A tryptophan in a surface loop is the most distinctive residue of this site on the target, a cupin from the Terrabacteria group. The binder is a nanobody, numbered sequentially rather than by an antibody scheme. All structures and outcomes here are computed predictions, and none is verified by measurement.

Target: MAHDTSPADRLRSEGLRPTTWGNGPGDVYWAHDHEYDKVIVVERGSIRFGVGREGAPADLAAGDRLELPAGTRHDAVVGSDGVACLEAHLPAGHLAALRILAAGEW

Starting binder: QVQLVESGGGLVQAGGSLRLSCAVSGRSVSRFAMGWFRQAPGKEREFVAGISNSGSSTYVADSAKGRFTISRDNAKNSVYLQMDSLKPEDTALYYCAANDLGVPQHYDAEEEYDYWGQGTQVTVSS

A model of the two together, with the target as the first chain:
């Protein structure tokens, strides 16, 4: 197996400062963007993001990671079992691109 | 143009009940997670209860747990706080507040709320 390290510890080893949040089934985050880069990792449950001007879907489940460069429009709907996420911020320009990474890919 | 108007406050004897209403105008209440806060004279404003924009999650402060219930009625564009077993310590100005991001990360953090009502007074006599 690759690692027993928690997702939070893995983010800290990258020099990130993760915080936690979670919400209940069907909760909605309306479309917005930020002037900073953002990394999100799902710890439990699921969440569907709509990303970019076209709202391209990104479905994340436990272990999945989303990298959102500054200025990337996104919205979200929490999955039927709720969600718990880790989130960390970086100065704009540290993420080269929008990336959706499955649990085994990072 | 989003406005929140609280009503339903008043004078009640200890052990009694009141139902507060928060009427939302300018936007559908279904857009917002909603919170109730209260401020007694000389004290800091404190969180009482919150409800997610979907209505699937509710949160109640420990001081009110088991006594207060938050609910929403999207058809009436309103949120309610049912307050039972009232105590003199519940005497305060009660505010409703709305989060325009959809849901807050921390329901008890005042800075997460974008719109606030002017409050309705609840006075509980001993």
């Amino acid at each position: 197996m690759a690692h027993d390290t928690s997702p939070a510890d893995r983010l800290r080893s990258e020099g990130l400062r993760p915080t936690t949040w979670g919400n209940g089934p069907g909760d909605v985050y309306w479309a917005h963007d930020h002037e900073y880069d953002k990394v999100i990792v799902v710890e439990r449950g699921s969440i569907r993001f709509g990303v970019g001007r076209e709202g391209a879907p990104a479905d994340l489940a436990a272990g999945d990671r989303l990298e959102l460069p500054a200025g990337t429009r996104h919205d979200a709907v929490v999955g039927s079992d709720g969600v718990a996420c880790l989130e960390a911020h970086l100065p704009a320009g540290h993420l080269a691109a929008l990336r959706i990474l499955a649990a085994g890919e990072w | 143009q989003v406005q929140l108007v609280e009503s339903g406050g008043g004078l009640v004897q200890a052990g009694g009940s009141l139902r507060l209403s928060c009427a939302v105008s300018g936007r559908s209440v279904s857009r917002f997670a909603m919170g109730w806060f209260r401020q007694a004279p000389g004290k800091e404003r404190e969180f009482v209860a919150g409800i997610s924009n979907s209505g699937s999650s509710t949160y109640v402060a420990d001081s009110a747990k088991g006594r207060f219930t938050i609910s929403r009625d999207n058809a009436k564009n309103s949120v309610y706080l049912q307050m039972d077993s009232l105590k003199p310590e519940d005497t305060a100005l009660y505010y409703c507040a709305a989060n325009d991001l959809g849901v807050p990360q921390h329901y008890d953090a005042e800075e997460e709320y974008d719109y606030w009502g002017q409050g309705t007074q609840v006075t509980v006599s001993s």

That tryptophan is target W30, near an acidic residue, D27. Each design is compared with the running best, initially the starting binder.

Is predicted binding lost with S56W+L101T+G102W+V103T? Binder S56 in CDR2 hydrogen-bonds to target P25 and D27. In CDR3, L101 contacts target Y29, W30 and H32, G102 grazes V28 and W30, and V103 rests on N23, D27 and Y29.

Prediction: Yes, binding declines, and no reliable pose emerges. The tryptophans may crowd the interface, but no replacement can be singled out.

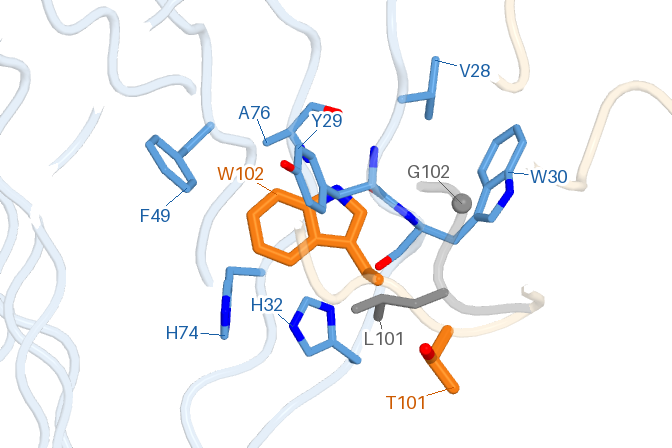
G102W+L101T overlaid on the earlier pose near target Y29 and W30, with old side chains gray, new ones orange and target residues blue. Only one of the repeated predictions is pictured each time, with dashes for its possible hydrogen bonds; a bond that most other predictions lack is treated as absent in the text.

Is computed binding lower or higher after N53I? Binder N53 in CDR2 hydrogen-bonds to the backbone of target V28.

Prediction: Lower, with the binder's placement uncertain. Isoleucine's side chain cannot hydrogen-bond, and in this setting apparently nothing compensates.

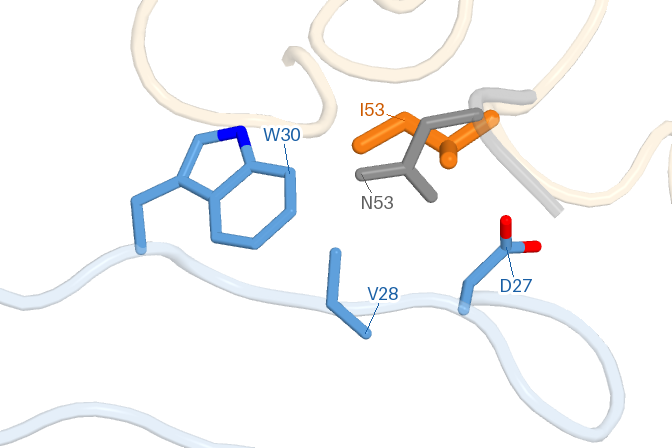
N53I beside target D27, V28 and W30.

Is A33G+N53I+S54K+E110P better, worse or the same? Binder A33 and E110 have no steady contacts, N53 bonds to target V28, and S54 touches G26 and bonds to P25 and D27.

Prediction: Better, and it becomes the running best. I53 lies against target W30, K54 against G26 and D27, and both backbones bond to D27. Binder V103 gains a backbone bond with target V28, while P104 and Y107 bond to N23. Since N53I alone fares worse, its value seems to depend on the accompanying replacements.

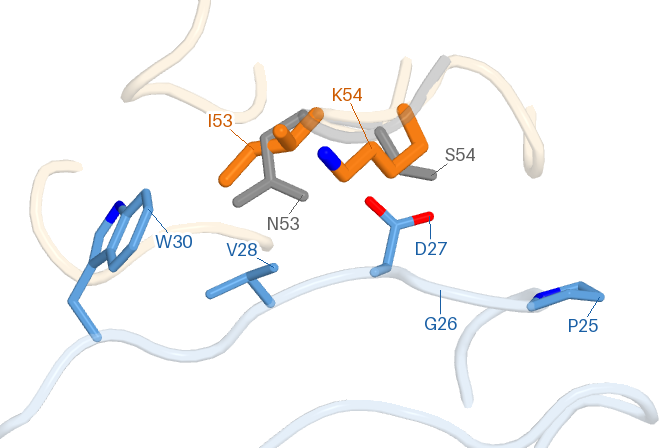
S54K+N53I near target G26, D27 and W30.

Is the target predicted to be bound less tightly after L101W? Binder L101 pairs backbones with target W30 and leans on H32.

Prediction: No, about equally tightly, so leucine stays. Tryptophan keeps both contacts, and its extra bulk seems to add little.

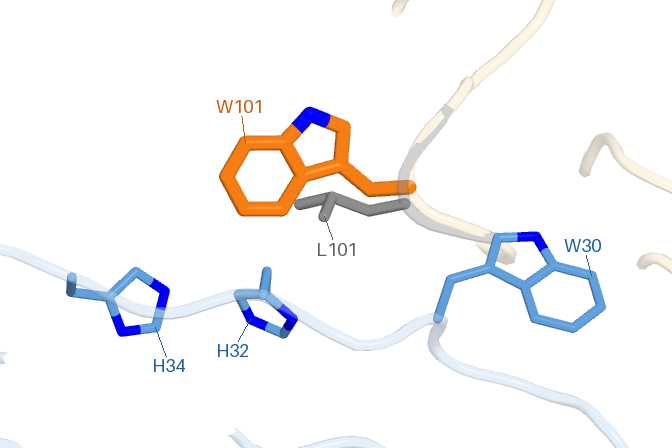
L101W near target W30 and H32.

Does modelled binding suffer with R31I+D100V+L101D+G102W? Binder R31 in CDR1 touches target W30 and bonds to it through the backbone. D100 grazes W30, L101 holds W30 and H32, and G102 brushes V28 and W30.

Prediction: Yes, it declines sharply, with no dependable pose. New charge at 101 or bulk at 102 could disturb the fit around W30.

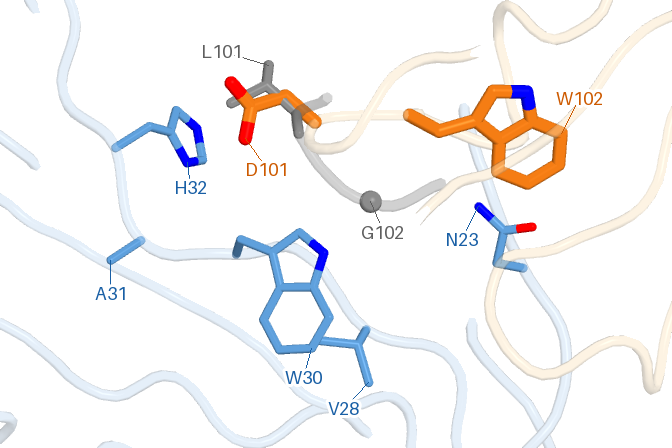
L101D+G102W overlaid on the earlier pose near target W30 and H32.

Is predicted binding lower or higher after S52R+S56I+L101I+G102P? Binder S52 and S56 bond to target D27, with S56 also contacting G24 and P25. L101 meets W30 and H32, and G102 skims V28 and W30.

Prediction: Much lower, and the pose is unresolved. Arginine may be too large beside D27, or proline may distort CDR3.

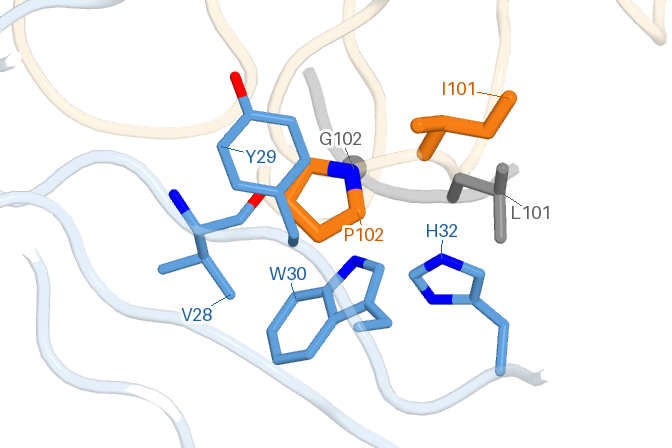
L101I+G102P overlaid on the earlier pose near target V28 and W30.

Is I53D better, worse or the same? Binder I53 lies against target W30, its backbone bonded to D27.

Prediction: Worse, without a convincing pose. Aspartate probably gives up nonpolar contact with W30 while bringing negative charge near D27.

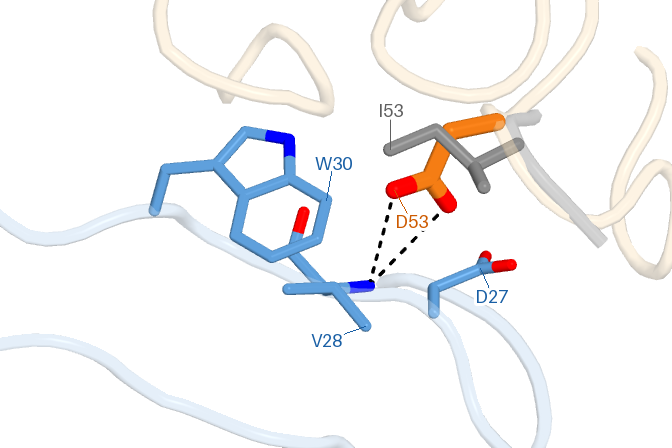
I53D beside target D27 and W30.

Is the target expected to be bound less tightly after V29I+K54S+L101R+Y107V? Binder V29 has no steady contact. K54 meets target G26 and D27, L101 meets W30 and H32, and Y107 rests on and bonds to N23.

Prediction: Yes, far less tightly, with no settled placement. Valine cannot supply tyrosine's hydroxyl, though any of these replacements could contribute.

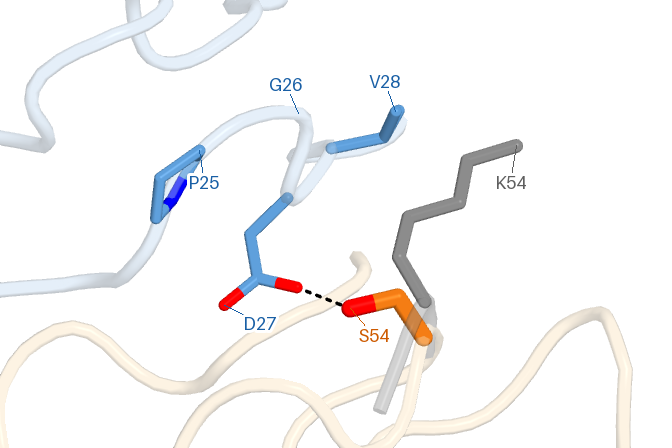
K54S near target G26 and D27.

Is computed binding lost with L101I? Binder L101 touches target H32 and pairs backbones with W30.

Prediction: No, it is roughly preserved, and leucine stays. Isoleucine keeps both contacts, suggesting that the exact hydrophobic shape matters little.

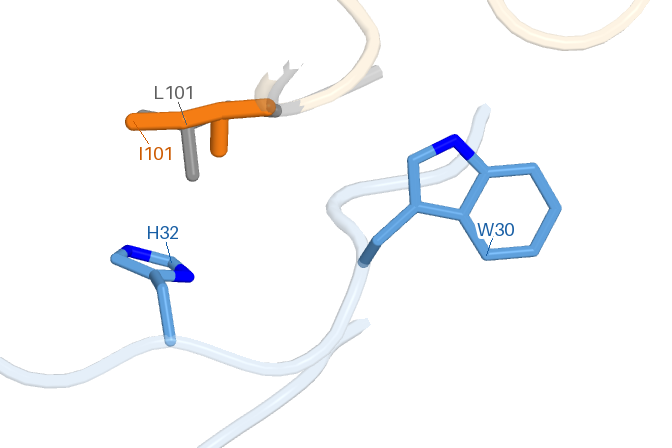
L101I beside target W30 and H32.

Is modelled binding lower or higher after L101P? This replaces the same binder leucine, against target W30 and H32.

Prediction: Much lower, with no reliable pose. Unlike leucine, isoleucine and tryptophan, proline lacks a backbone NH and restricts the chain, which likely spoils the pairing with W30.

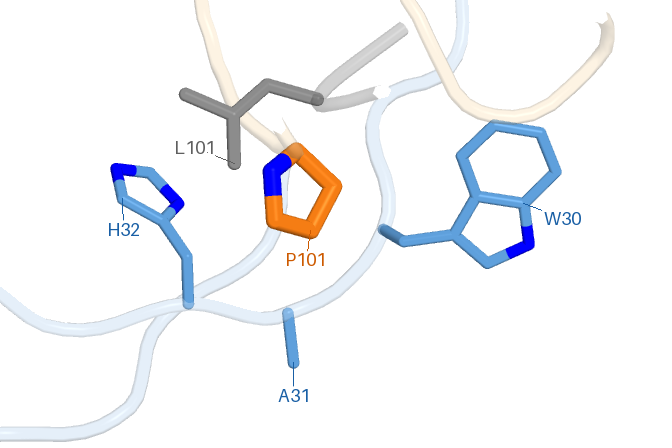
L101P near target W30, A31 and H32.

Is I53T+Y59E+L101P+G102Q better, worse or the same? Binder I53 contacts target D27 and W30, Y59 grazes G22 and N23, L101 holds W30 and H32, and G102 brushes V28 and W30.

Prediction: Far worse, and the placement is uncertain. L101P is very damaging alone, so it may be explanation enough.

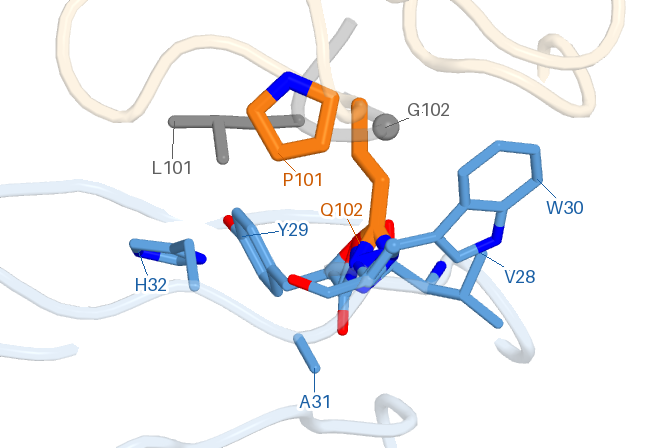
L101P+G102Q near target V28, W30 and H32.

Is the target predicted to be bound less tightly after G33F+I53N+V103G+Y107V? Binder G33 has no steady contact, I53 meets target D27 and W30, and Y107 bonds to N23. V103 nestles among N23, D27 and Y29 and pairs backbones with V28.

Prediction: Yes, less tightly, with no clear pose. Lost packing at several positions is a plausible cause.

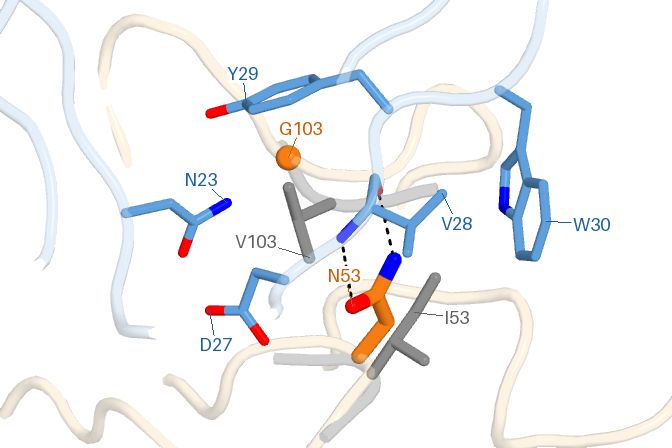
V103G+I53N near target N23, D27, Y29 and W30.

Is modelled binding lost with S52G? Binder S52 in CDR2 hydrogen-bonds to target D27.

Prediction: No, it gains greatly, giving a new running best. G52 only grazes D27, and binder S56 loses its bond and K54 its packing there. The contacts do not explain the gain, though glycine may let the loop settle with less strain.

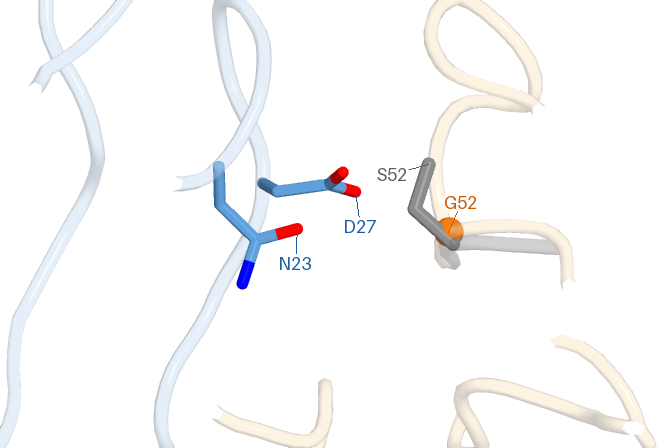
S52G near target N23 and D27.

Is computed binding lower or higher after V103G? Binder V103 sits among target N23, D27 and Y29, backbone-paired with V28.

Prediction: Much lower. The V28 pairing survives, but the side-chain packing goes, as does binder K54's bond to D27. Binder S57 and Y59 gain contacts with target G24, and L101 with Y29, yet these apparently cannot replace the space valine fills.

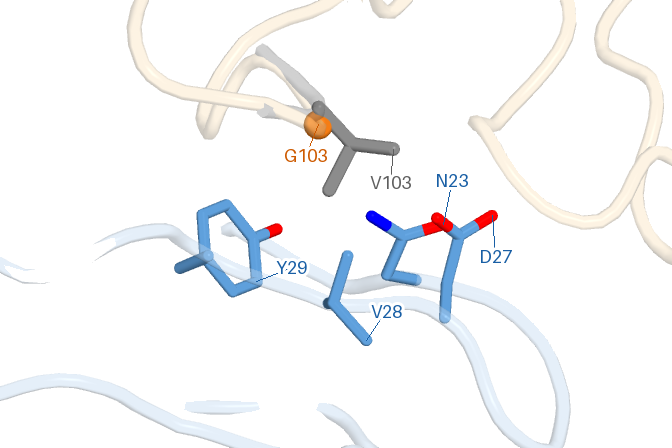
V103G among target N23, D27 and Y29.

Is S57N better, worse or the same? Binder S57 in CDR2 bonds to the backbone of target G24.

Prediction: Better, and it is carried forward. N57 lies against G24 and bonds to D27 and the P25 backbone, while binder S56 loses its P25 bond. Binder K54 packs against D27 again, and Y59 bonds to the G24 backbone. The longer amide probably reaches partners that serine cannot.

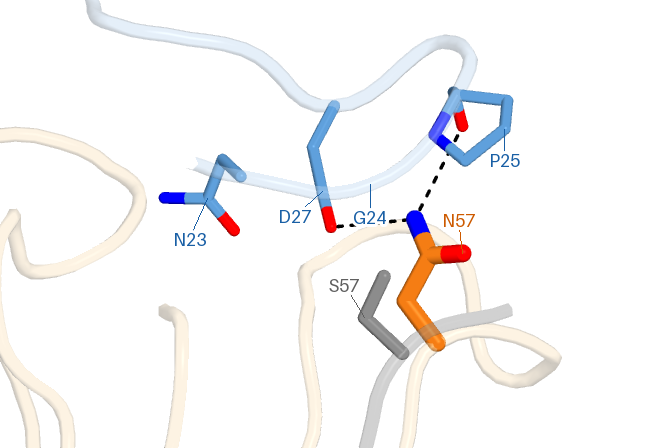
S57N near target G24, P25 and D27.

Is the target expected to be bound less tightly after R31V? The backbone of binder R31 bonds to target W30.

Prediction: Yes, far less tightly. The pose shifts, and V31 has no steady contact. Since the lost bond belongs to the backbone, branched valine may act indirectly by reshaping CDR1.

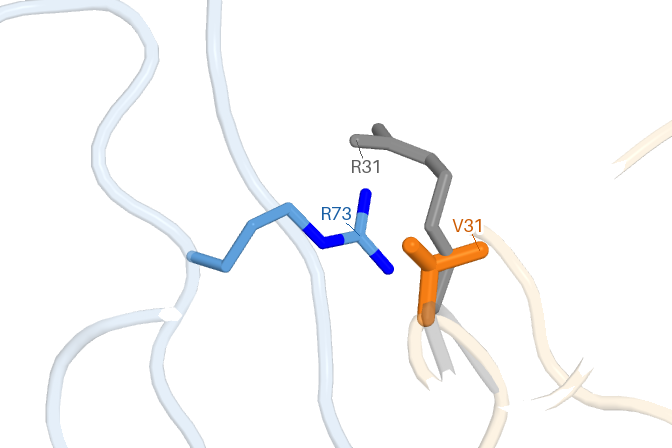
R31V near target R73, with the old binder overlaid on the new pose.

Is predicted binding lost with G102M? Binder G102 lightly touches target V28 and W30.

Prediction: Yes, it declines steeply, with no dependable pose. Position 102 lies between backbone-paired residues and probably needs glycine's small size or flexibility. Every design that replaces it fares worse, though only this one does so in isolation.

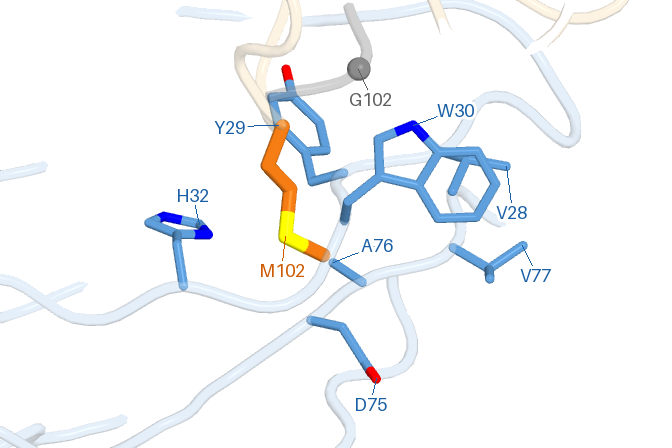
G102M overlaid on the earlier pose near target V28, Y29 and W30.

The best design overall carries A33G+S52G+N53I+S54K+S57N+E110P. It is predicted to bind far better than the start, with a confidently modelled interface.

Final binder: QVQLVESGGGLVQAGGSLRLSCAVSGRSVSRFGMGWFRQAPGKEREFVAGIGIKGSNTYVADSAKGRFTISRDNAKNSVYLQMDSLKPEDTALYYCAANDLGVPQHYDAPEEYDYWGQGTQVTVSS

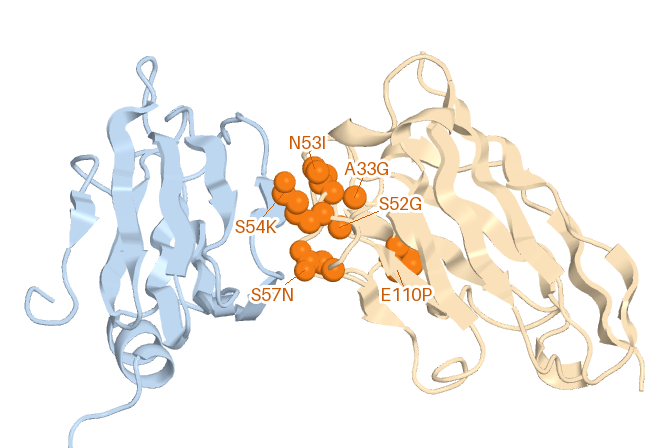
The final complex, with the target pale blue, the binder pale orange and side chains that differ from the start as orange spheres.

The predictions favor a binder whose CDR3 pairs backbones with target V28 and W30. That calls for a hydrophobic residue at 101 against H32 (leucine, isoleucine or tryptophan), glycine at 102, and valine at 103 among N23, D27 and Y29. In the final model, binder P104 and Y107 also bond to target N23, and Q105 and H106 rest on W21, though none of these is tested alone.

In CDR2, the predictions favor glycine at 52 and asparagine at 57, which bonds to target P25 and D27. Nonpolar I53 against W30 and K54 beside D27 are supported as part of their joint replacement. In CDR1, the predictions favor keeping R31. The choices to avoid are proline at 101, bulk at 102, glycine at 103, aspartate at 53 and valine at 31.